The target was a thioredoxin-dependent peroxiredoxin from Chloroflexota, an enzyme of a family that reduces peroxides. Its site combined strands and their connecting loop with neighbouring helices and loops.

Target sequence: MPVVGEKAPDFELANQDGQTVRLSDFRGKKVVLFAFPKAGTSGCTTQACGLRDEFPHIEGANAVVLGLSPDQPEDLKKWQTEENLPYDLLSDPEHTVLDAWGVWGEKSMYGKTYMGVIRSHWIIDEAGTVADAHIKVSPQKSVEFVRKFLAE

Starting minibinder, 91 residues: RRLRRIQRLFRRIKRQAQALARRARGFPPLAREIAEIIADADRHFQRLARQRPGRAGRRRRHEALEEVADDMEDFAVGNEAEYRALLRARQ

This is the structural model for those sequences.
């Protein structure tokens, strides 16, 4: 799990259009990377749309947004179109990158445990170093923390 | 209004989770657990929905109802993944 001050692990994933995206492609810009369980769900839509609504501010801070989930590219594309998301969504169907980032883990409801994505976000600086991290964060708090961090 | 929208969302999520339980009948312990969680979540949701709070408490009730719906939705996502893994292992 990457921590603040560490170099963010690089990755290579297909986006919603099937195009290869590498984290290292974004050197020179900040990256807001957010991890979410599944495209189209209510909590994920709140987080993604909140970042969309903040997108002019994020761009003004020399930053891009990347979403990360186990969804297939086709499902990500559908959601991106439906919610008018202006940023790339990255497909990690085997949860390999999610696991490397420490956010594929055990969750529980009424005593039944299951594996899933732990909703999180990171801000990675222009040199590829983790500048901020919020693990197990609510959709609304994620957007709030990103907005506040980039305003500094 | 907002309560009715939340109730419609929960019913949709409940139907999706029930469909997963039906698909998972080839793995009876999983199917049984999913059905039990749905029943617990439904009882919890209905209990919250029946409360008669004042204006400030109404906001907290809506938030609590949304949380139950969100948790059920997340549970269904995670347990669909478990079901698919069991299918792969059986092949």
């Amino acid at each position: 799990m990457p921590v603040v001050g560490e170099k963010a692990p690089d990755f290579e994933l297909a986006n919603q259009d099937g195009q290869t995206v590498r984290l290292s492609d974004f050197r020179g810009k900040k990256v807001v990377l957010f991890a979410f369980p599944k495209a189209g769900t209510s909590g994920c839509t709140t987080q993604a749309c909140g970042l969309r609504d903040e997108f002019p501010h994020i761009e003004g801070a020399n930053a891009v947004v990347l979403g990360l989930s186990p969804d297939q590219p086709e499902d990500l594309k559908k959601w991106q179109t439906e919610e008018n998301l202006p940023y790339d969504l990255l497909s990690d169907p085997e949860h390999t990158v999610l696991d490397a980032w420490g956010v594929w883990g055990e969750k529980s409801m009424y005593g039944k445990t299951y594996m899933g994505v732990i909703r999180s976000h990171w801000i990675i600086d222009e040199a590829g170093t983790v500048a901020d991290a919020h693990i197990k964060v609510s959709p609304q708090k994620s957007v709030e923390f990103v907005r506040k961090f980039l305003a500094e | 209004r907002r309560l009715r929208r939340i109730q419609r969302l929960f019913r949709r999520i409940k139907r999706q989770a029930q469909a997963l339980a039906r698909r998972a009948r080839g793995f009876p312990p999983l199917a049984r657990e999913i059905a039990e969680i749905i029943a617990d979540a439904d009882r919890h949701f209905q209990r919250l929905a029946r409360q008669r709070p004042g204006r400030a408490g109404r906001r907290r009730r809506h938030e609590a109802l949304e949380e139950v719906a969100d948790d059920m939705e997340d549970f269904a996502v995670g347990n669909e993944a478990e079901y698919r893994a069991l299918l792969r292992a059986r092949q």

Every structure and binding effect described here was computed, not measured. Each variant was made from, and compared with, the best design so far, called the template.

## Variant 1: Phe75Ile and Asn79Ile

After Phe75Ile and Asn79Ile, both in binder helix 3, the predicted affinity was lower. Ile75 still met the target's Met109, Lys112 and Tyr114, while position 79 exchanged a hydrogen bond to Lys112 for simple packing. Either swap could have been responsible.

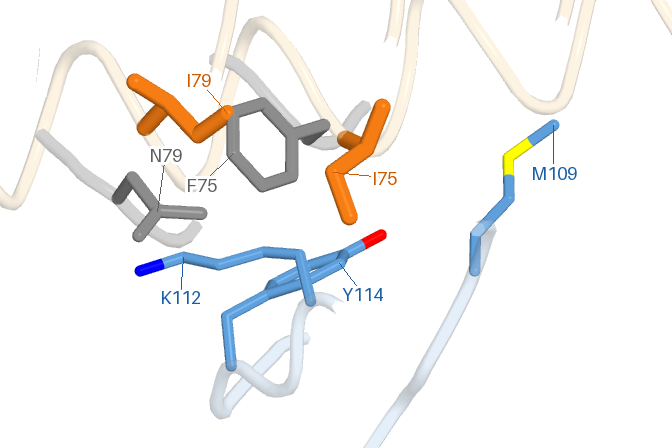
Phe75Ile and Asn79Ile, with old side chains gray, new ones orange, and target Met109, Lys112 and Tyr114 blue. Throughout, dashed lines are the polar contacts of just the one model drawn; the discussion ignores those that don't recur across predictions.

## Variant 2: Ile37Leu

Bearing Ile37Leu in helix 2, the binder was predicted to bind less strongly. Leucine kept isoleucine's contacts with target Met109 and Tyr110 but not Lys112, and binder Phe75 lost touch with Met109. Moving the side chain's branch point may have disturbed their shared packing.

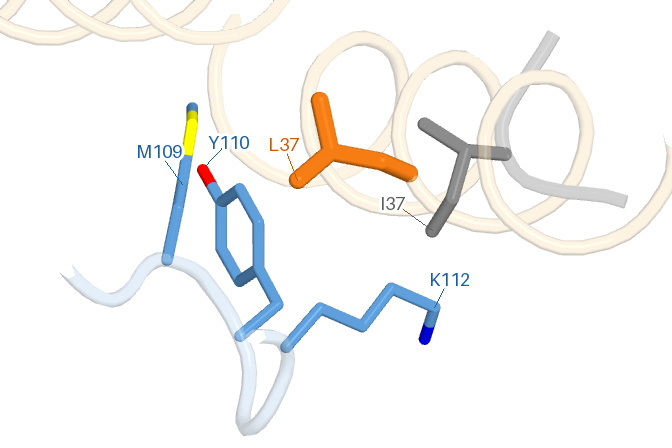
Ile37Leu beside target Met109, Tyr110 and Lys112.

## Variant 3: Glu33Ala

Glu33Ala, in helix 2, seemed to leave the modelled affinity about where it was. Alanine still touched target Lys112 but could not form glutamate's salt bridge, suggesting that this ion pair added little. The template was retained.

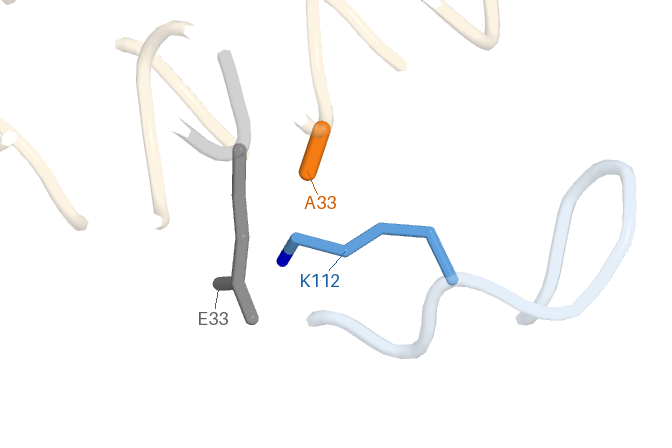
Glu33Ala beside target Lys112.

## Variant 4: Phe75Leu

After Phe75Leu, the computed affinity was lower. Leucine stayed against target Met109 and Tyr114, gaining a backbone hydrogen bond to the latter, but left Lys112. Binder Ile37 also lost contact with target Met109 and Tyr110, so the aromatic ring may have supported packing beyond its own position.

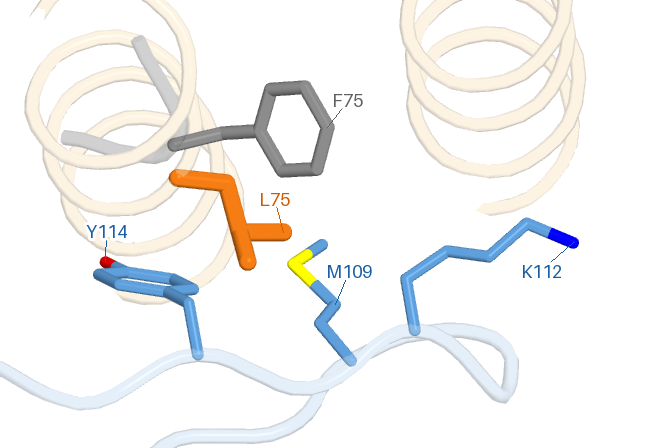
Phe75Leu with target Met109, Lys112 and Tyr114.

## Variant 5: Phe75Glu

With Phe75Glu, the binder was predicted to bind far less strongly. No reliable pose emerged from which to read new contacts. A carboxylate was probably a poor substitute for a ring lying against target Met109 and Tyr114, since burying a charge is costly.

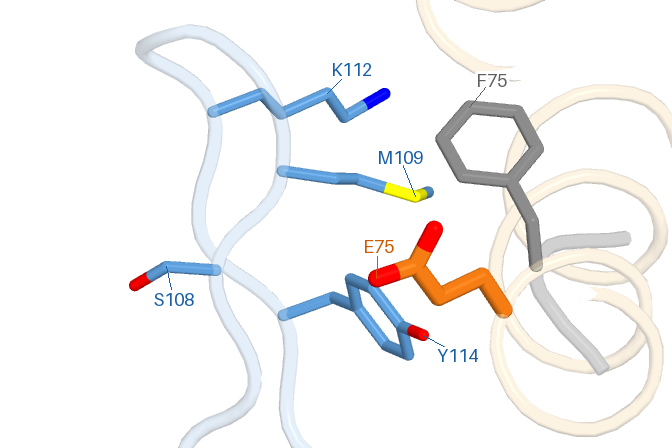
Phe75Glu with target Ser108, Met109, Lys112 and Tyr114.

## Variant 6: Ile37Val

Ile37Val appeared to leave the predicted affinity higher, and this variant became the template. Like leucine, valine touched target Met109 and Tyr110 but not Lys112, so these contacts did not explain the gain. Keeping isoleucine's beta branch with less bulk may have eased the fit.

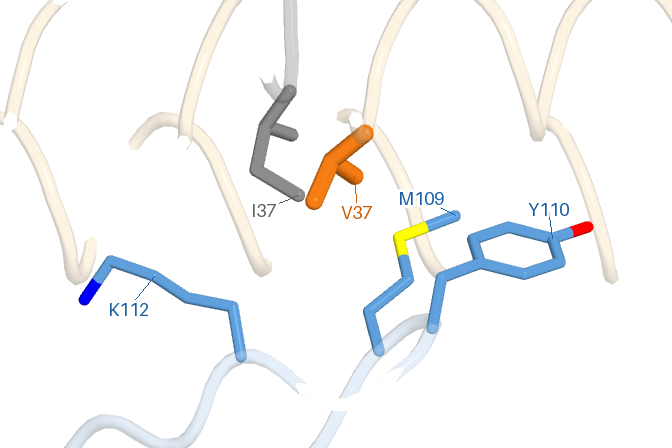
Ile37Val beside target Met109, Tyr110 and Lys112.

## Variant 7: Glu73Pro

After Glu73Pro in helix 3, the expected affinity was lower. Glutamate had hydrogen-bonded to target Ser42 and to the backbone of Ser42 and Gly43. Proline merely rested against target Lys38 and Thr41, in a shifted pose. Both the lost bonds and proline's tendency to distort helices could have contributed.

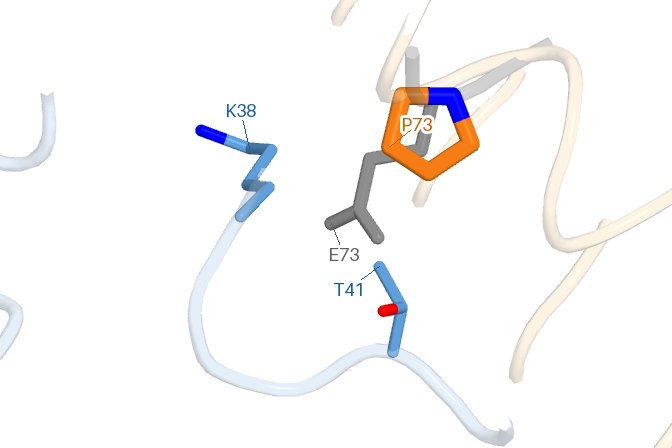
Glu73Pro near target Lys38 and Thr41, with the old binder superposed on the new pose.

## Variant 8: Asp71Trp

Bearing Asp71Trp in helix 3, the binder was modelled as binding far less strongly. Both residues touched target Met109, but binder Asp74 lost its packing against target Lys107, and contacts around target Lys112 were rearranged. The bulky indole may have crowded the interface, although the contacts alone did not explain so large a loss.

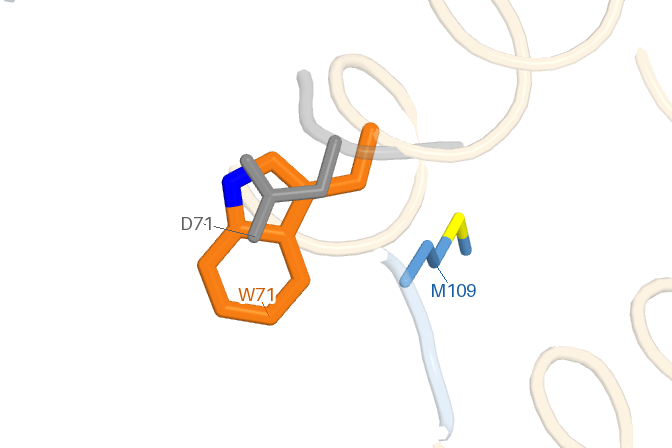
Asp71Trp beside target Met109.

## Variant 9: Val77Ala

Val77Ala, in helix 3, seemed to leave the computed affinity lower. Alanine still reached target Lys38, but binder Glu73 lost its packing against target Ser42 and its hydrogen bond to the Gly43 backbone. Valine's larger surface perhaps steadied that neighbouring network.

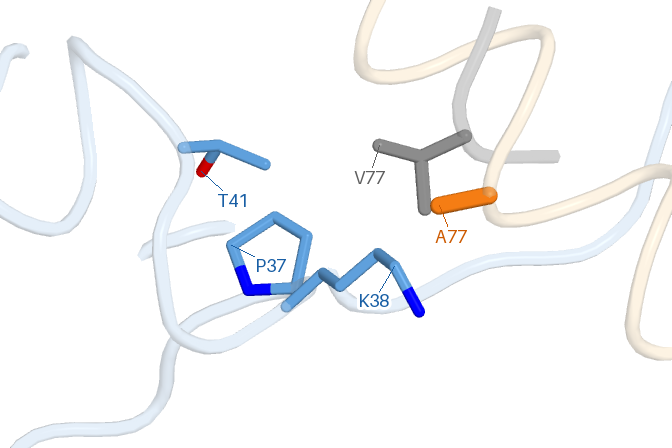
Val77Ala with target Pro37, Lys38 and Thr41.

## Variant 10: Asp70Phe

After Asp70Phe in helix 3, the predicted affinity was higher. A salt bridge to target Arg119 gave way to packing against target Ser42, Gly43 and Pro139. Glycine and proline can offer a ring a close, uncharged surface, which plausibly outweighed the lost ion pair. Elsewhere, binder Arg12, Arg59 and Glu66 gained polar contacts, while Asp74 lost a hydrogen bond to target Tyr114. Phe70 joined Val37 in the template.

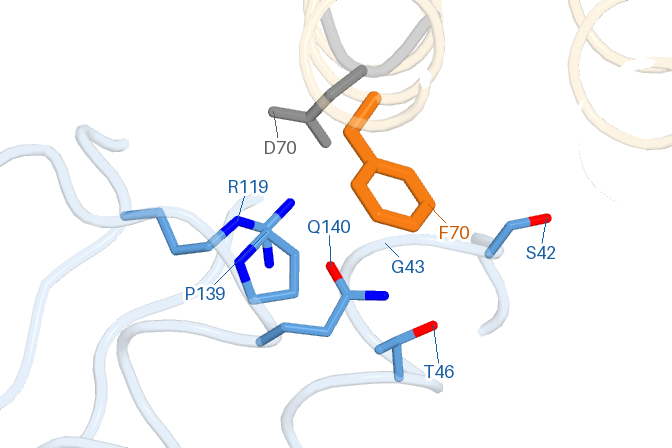
Asp70Phe among target Ser42, Gly43, Thr46, Arg119, Pro139 and Gln140.

## Variant 11: Glu33Thr and Met72Leu

Carrying Glu33Thr in helix 2 and Met72Leu in helix 3, the binder was expected to bind more strongly, and both swaps entered the template. Thr33 touched target Lys112 without a salt bridge. Binder Glu36 now paired with that lysine, while Asn79 and Glu82 lost their bonds to it. Leu72 lay against target Met109 as methionine had, perhaps with less flexibility to surrender on binding. Neither swap was tested alone, so the credit could not be assigned.

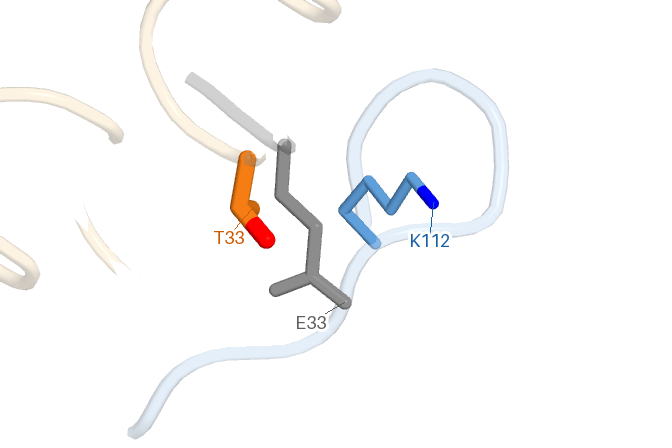
Glu33Thr beside target Lys112.

## Variant 12: Val37Trp and Asp74Gln

Together, Val37Trp and Asp74Gln appeared to leave the modelled affinity far lower. Trp37 added target Tyr110 and Tyr114 to valine's contacts, but binder Leu72 and Phe75 came away from target Met109. In helix 3, Gln74 touched target Pro37 and forfeited aspartate's salt bridges to target Lys107 and Arg119. Crowding, lost charge pairing or both could have caused the fall.

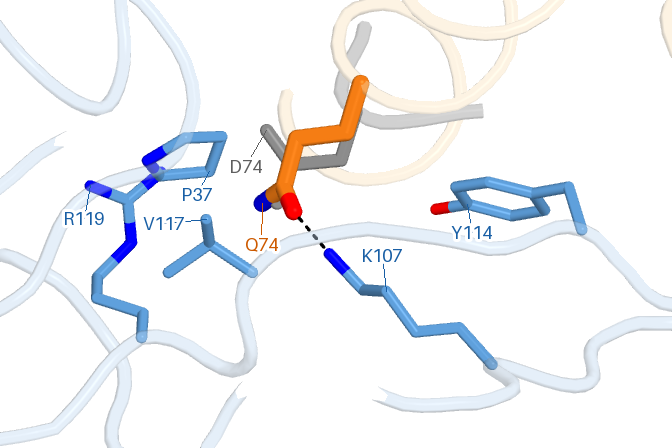
Asp74Gln among target Pro37, Lys107, Tyr114, Val117 and Arg119.

## Variant 13: Glu66Leu and Glu67Asp

After Glu66Leu and Glu67Asp in helix 3, the predicted affinity was about the same. Leu66 only grazed target Gln140, to which glutamate had hydrogen-bonded. Position 67, previously without a lasting partner, just brushed target Ser138. Both positions seemed peripheral, and neither swap was kept.

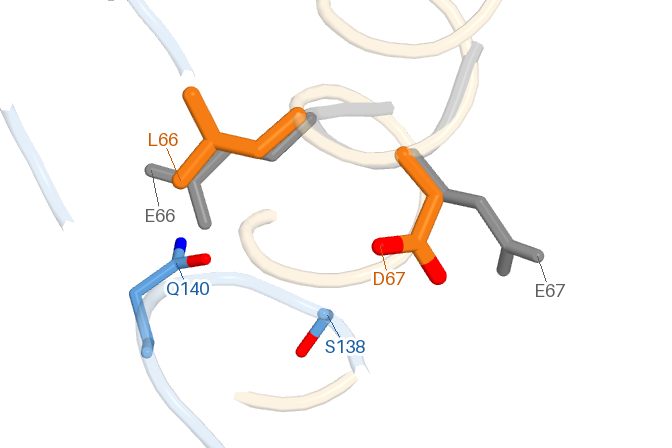
Glu66Leu and Glu67Asp near target Ser138 and Gln140.

## Variant 14: Ala64Glu and Glu67Asp

Bearing Ala64Glu and Glu67Asp, the binder was computed to bind with essentially unchanged strength. Position 64, also in helix 3, made no persistent target contact with either side chain, and Asp67 again scarcely reached target Ser138. So little engagement probably explained the indifference, and the template stood.

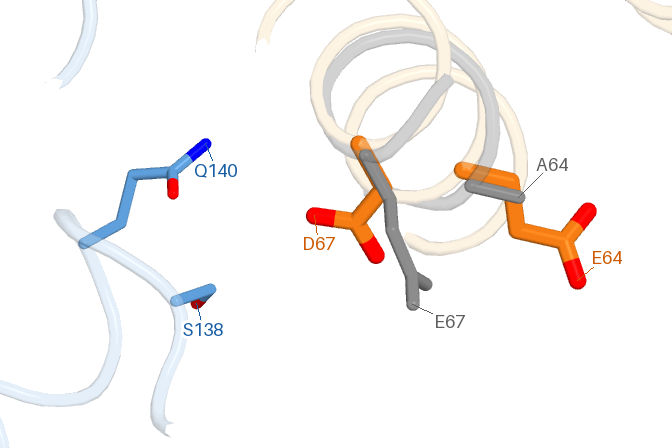
Ala64Glu and Glu67Asp, shown with target Ser138 and Gln140.

## Variant 15: Glu66Leu

Glu66Leu alone seemed to leave the predicted affinity roughly where it was. The hydrogen bond to target Gln140 again became a glancing contact, suggesting that it was worth little, as is common where water can substitute. The swap was not carried forward.

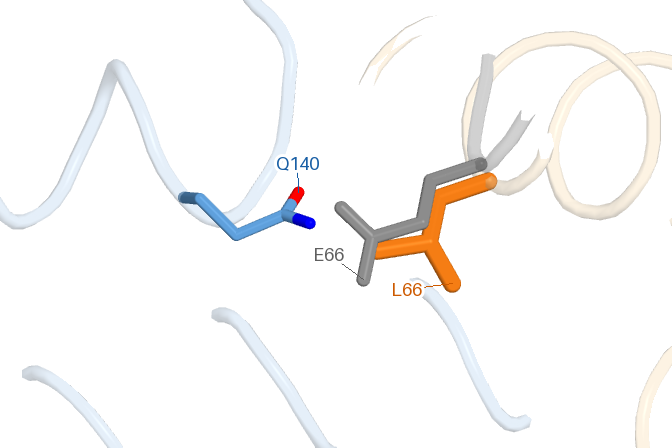
Glu66Leu beside target Gln140.

## The resulting design

The best design was variant 11, which combined Glu33Thr, Ile37Val, Asp70Phe and Met72Leu and was predicted to bind far better than the start.

Its sequence: RRLRRIQRLFRRIKRQAQALARRARGFPPLARTIAEVIADADRHFQRLARQRPGRAGRRRRHEALEEVAFDLEDFAVGNEAEYRALLRARQ

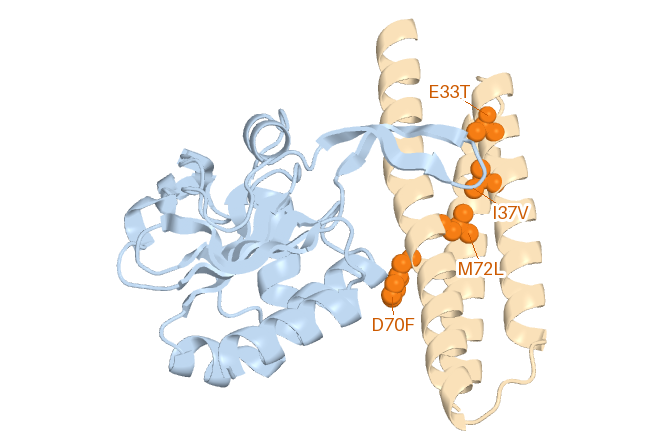
The whole final complex, with the target pale blue, the binder pale orange, and side chains that differ from the start as orange spheres.

The predictions favoured closely fitted hydrophobic packing around target Met109 and Tyr114. Binder position 37 did best with a small, beta-branched valine, and position 75 with phenylalanine rather than an aliphatic or acidic residue. Leu72 adjoined them and was favoured in combination with Thr33. A second aromatic ring, at position 70, suited the surface at target Gly43 and Pro139, and valine served better than alanine at position 77.

Among polar contacts, the predictions favoured keeping Glu73 against target Ser42 and Gly43 and, less certainly, Asp74 paired with target Lys107 and Arg119. The salt bridge from binder position 33 appeared dispensable, and positions 64, 66 and 67 tolerated the swaps tried. The changes to avoid were proline at 73 and, above all, glutamate at 75, tryptophan at 71, and tryptophan at 37 combined with loss of the charge at 74.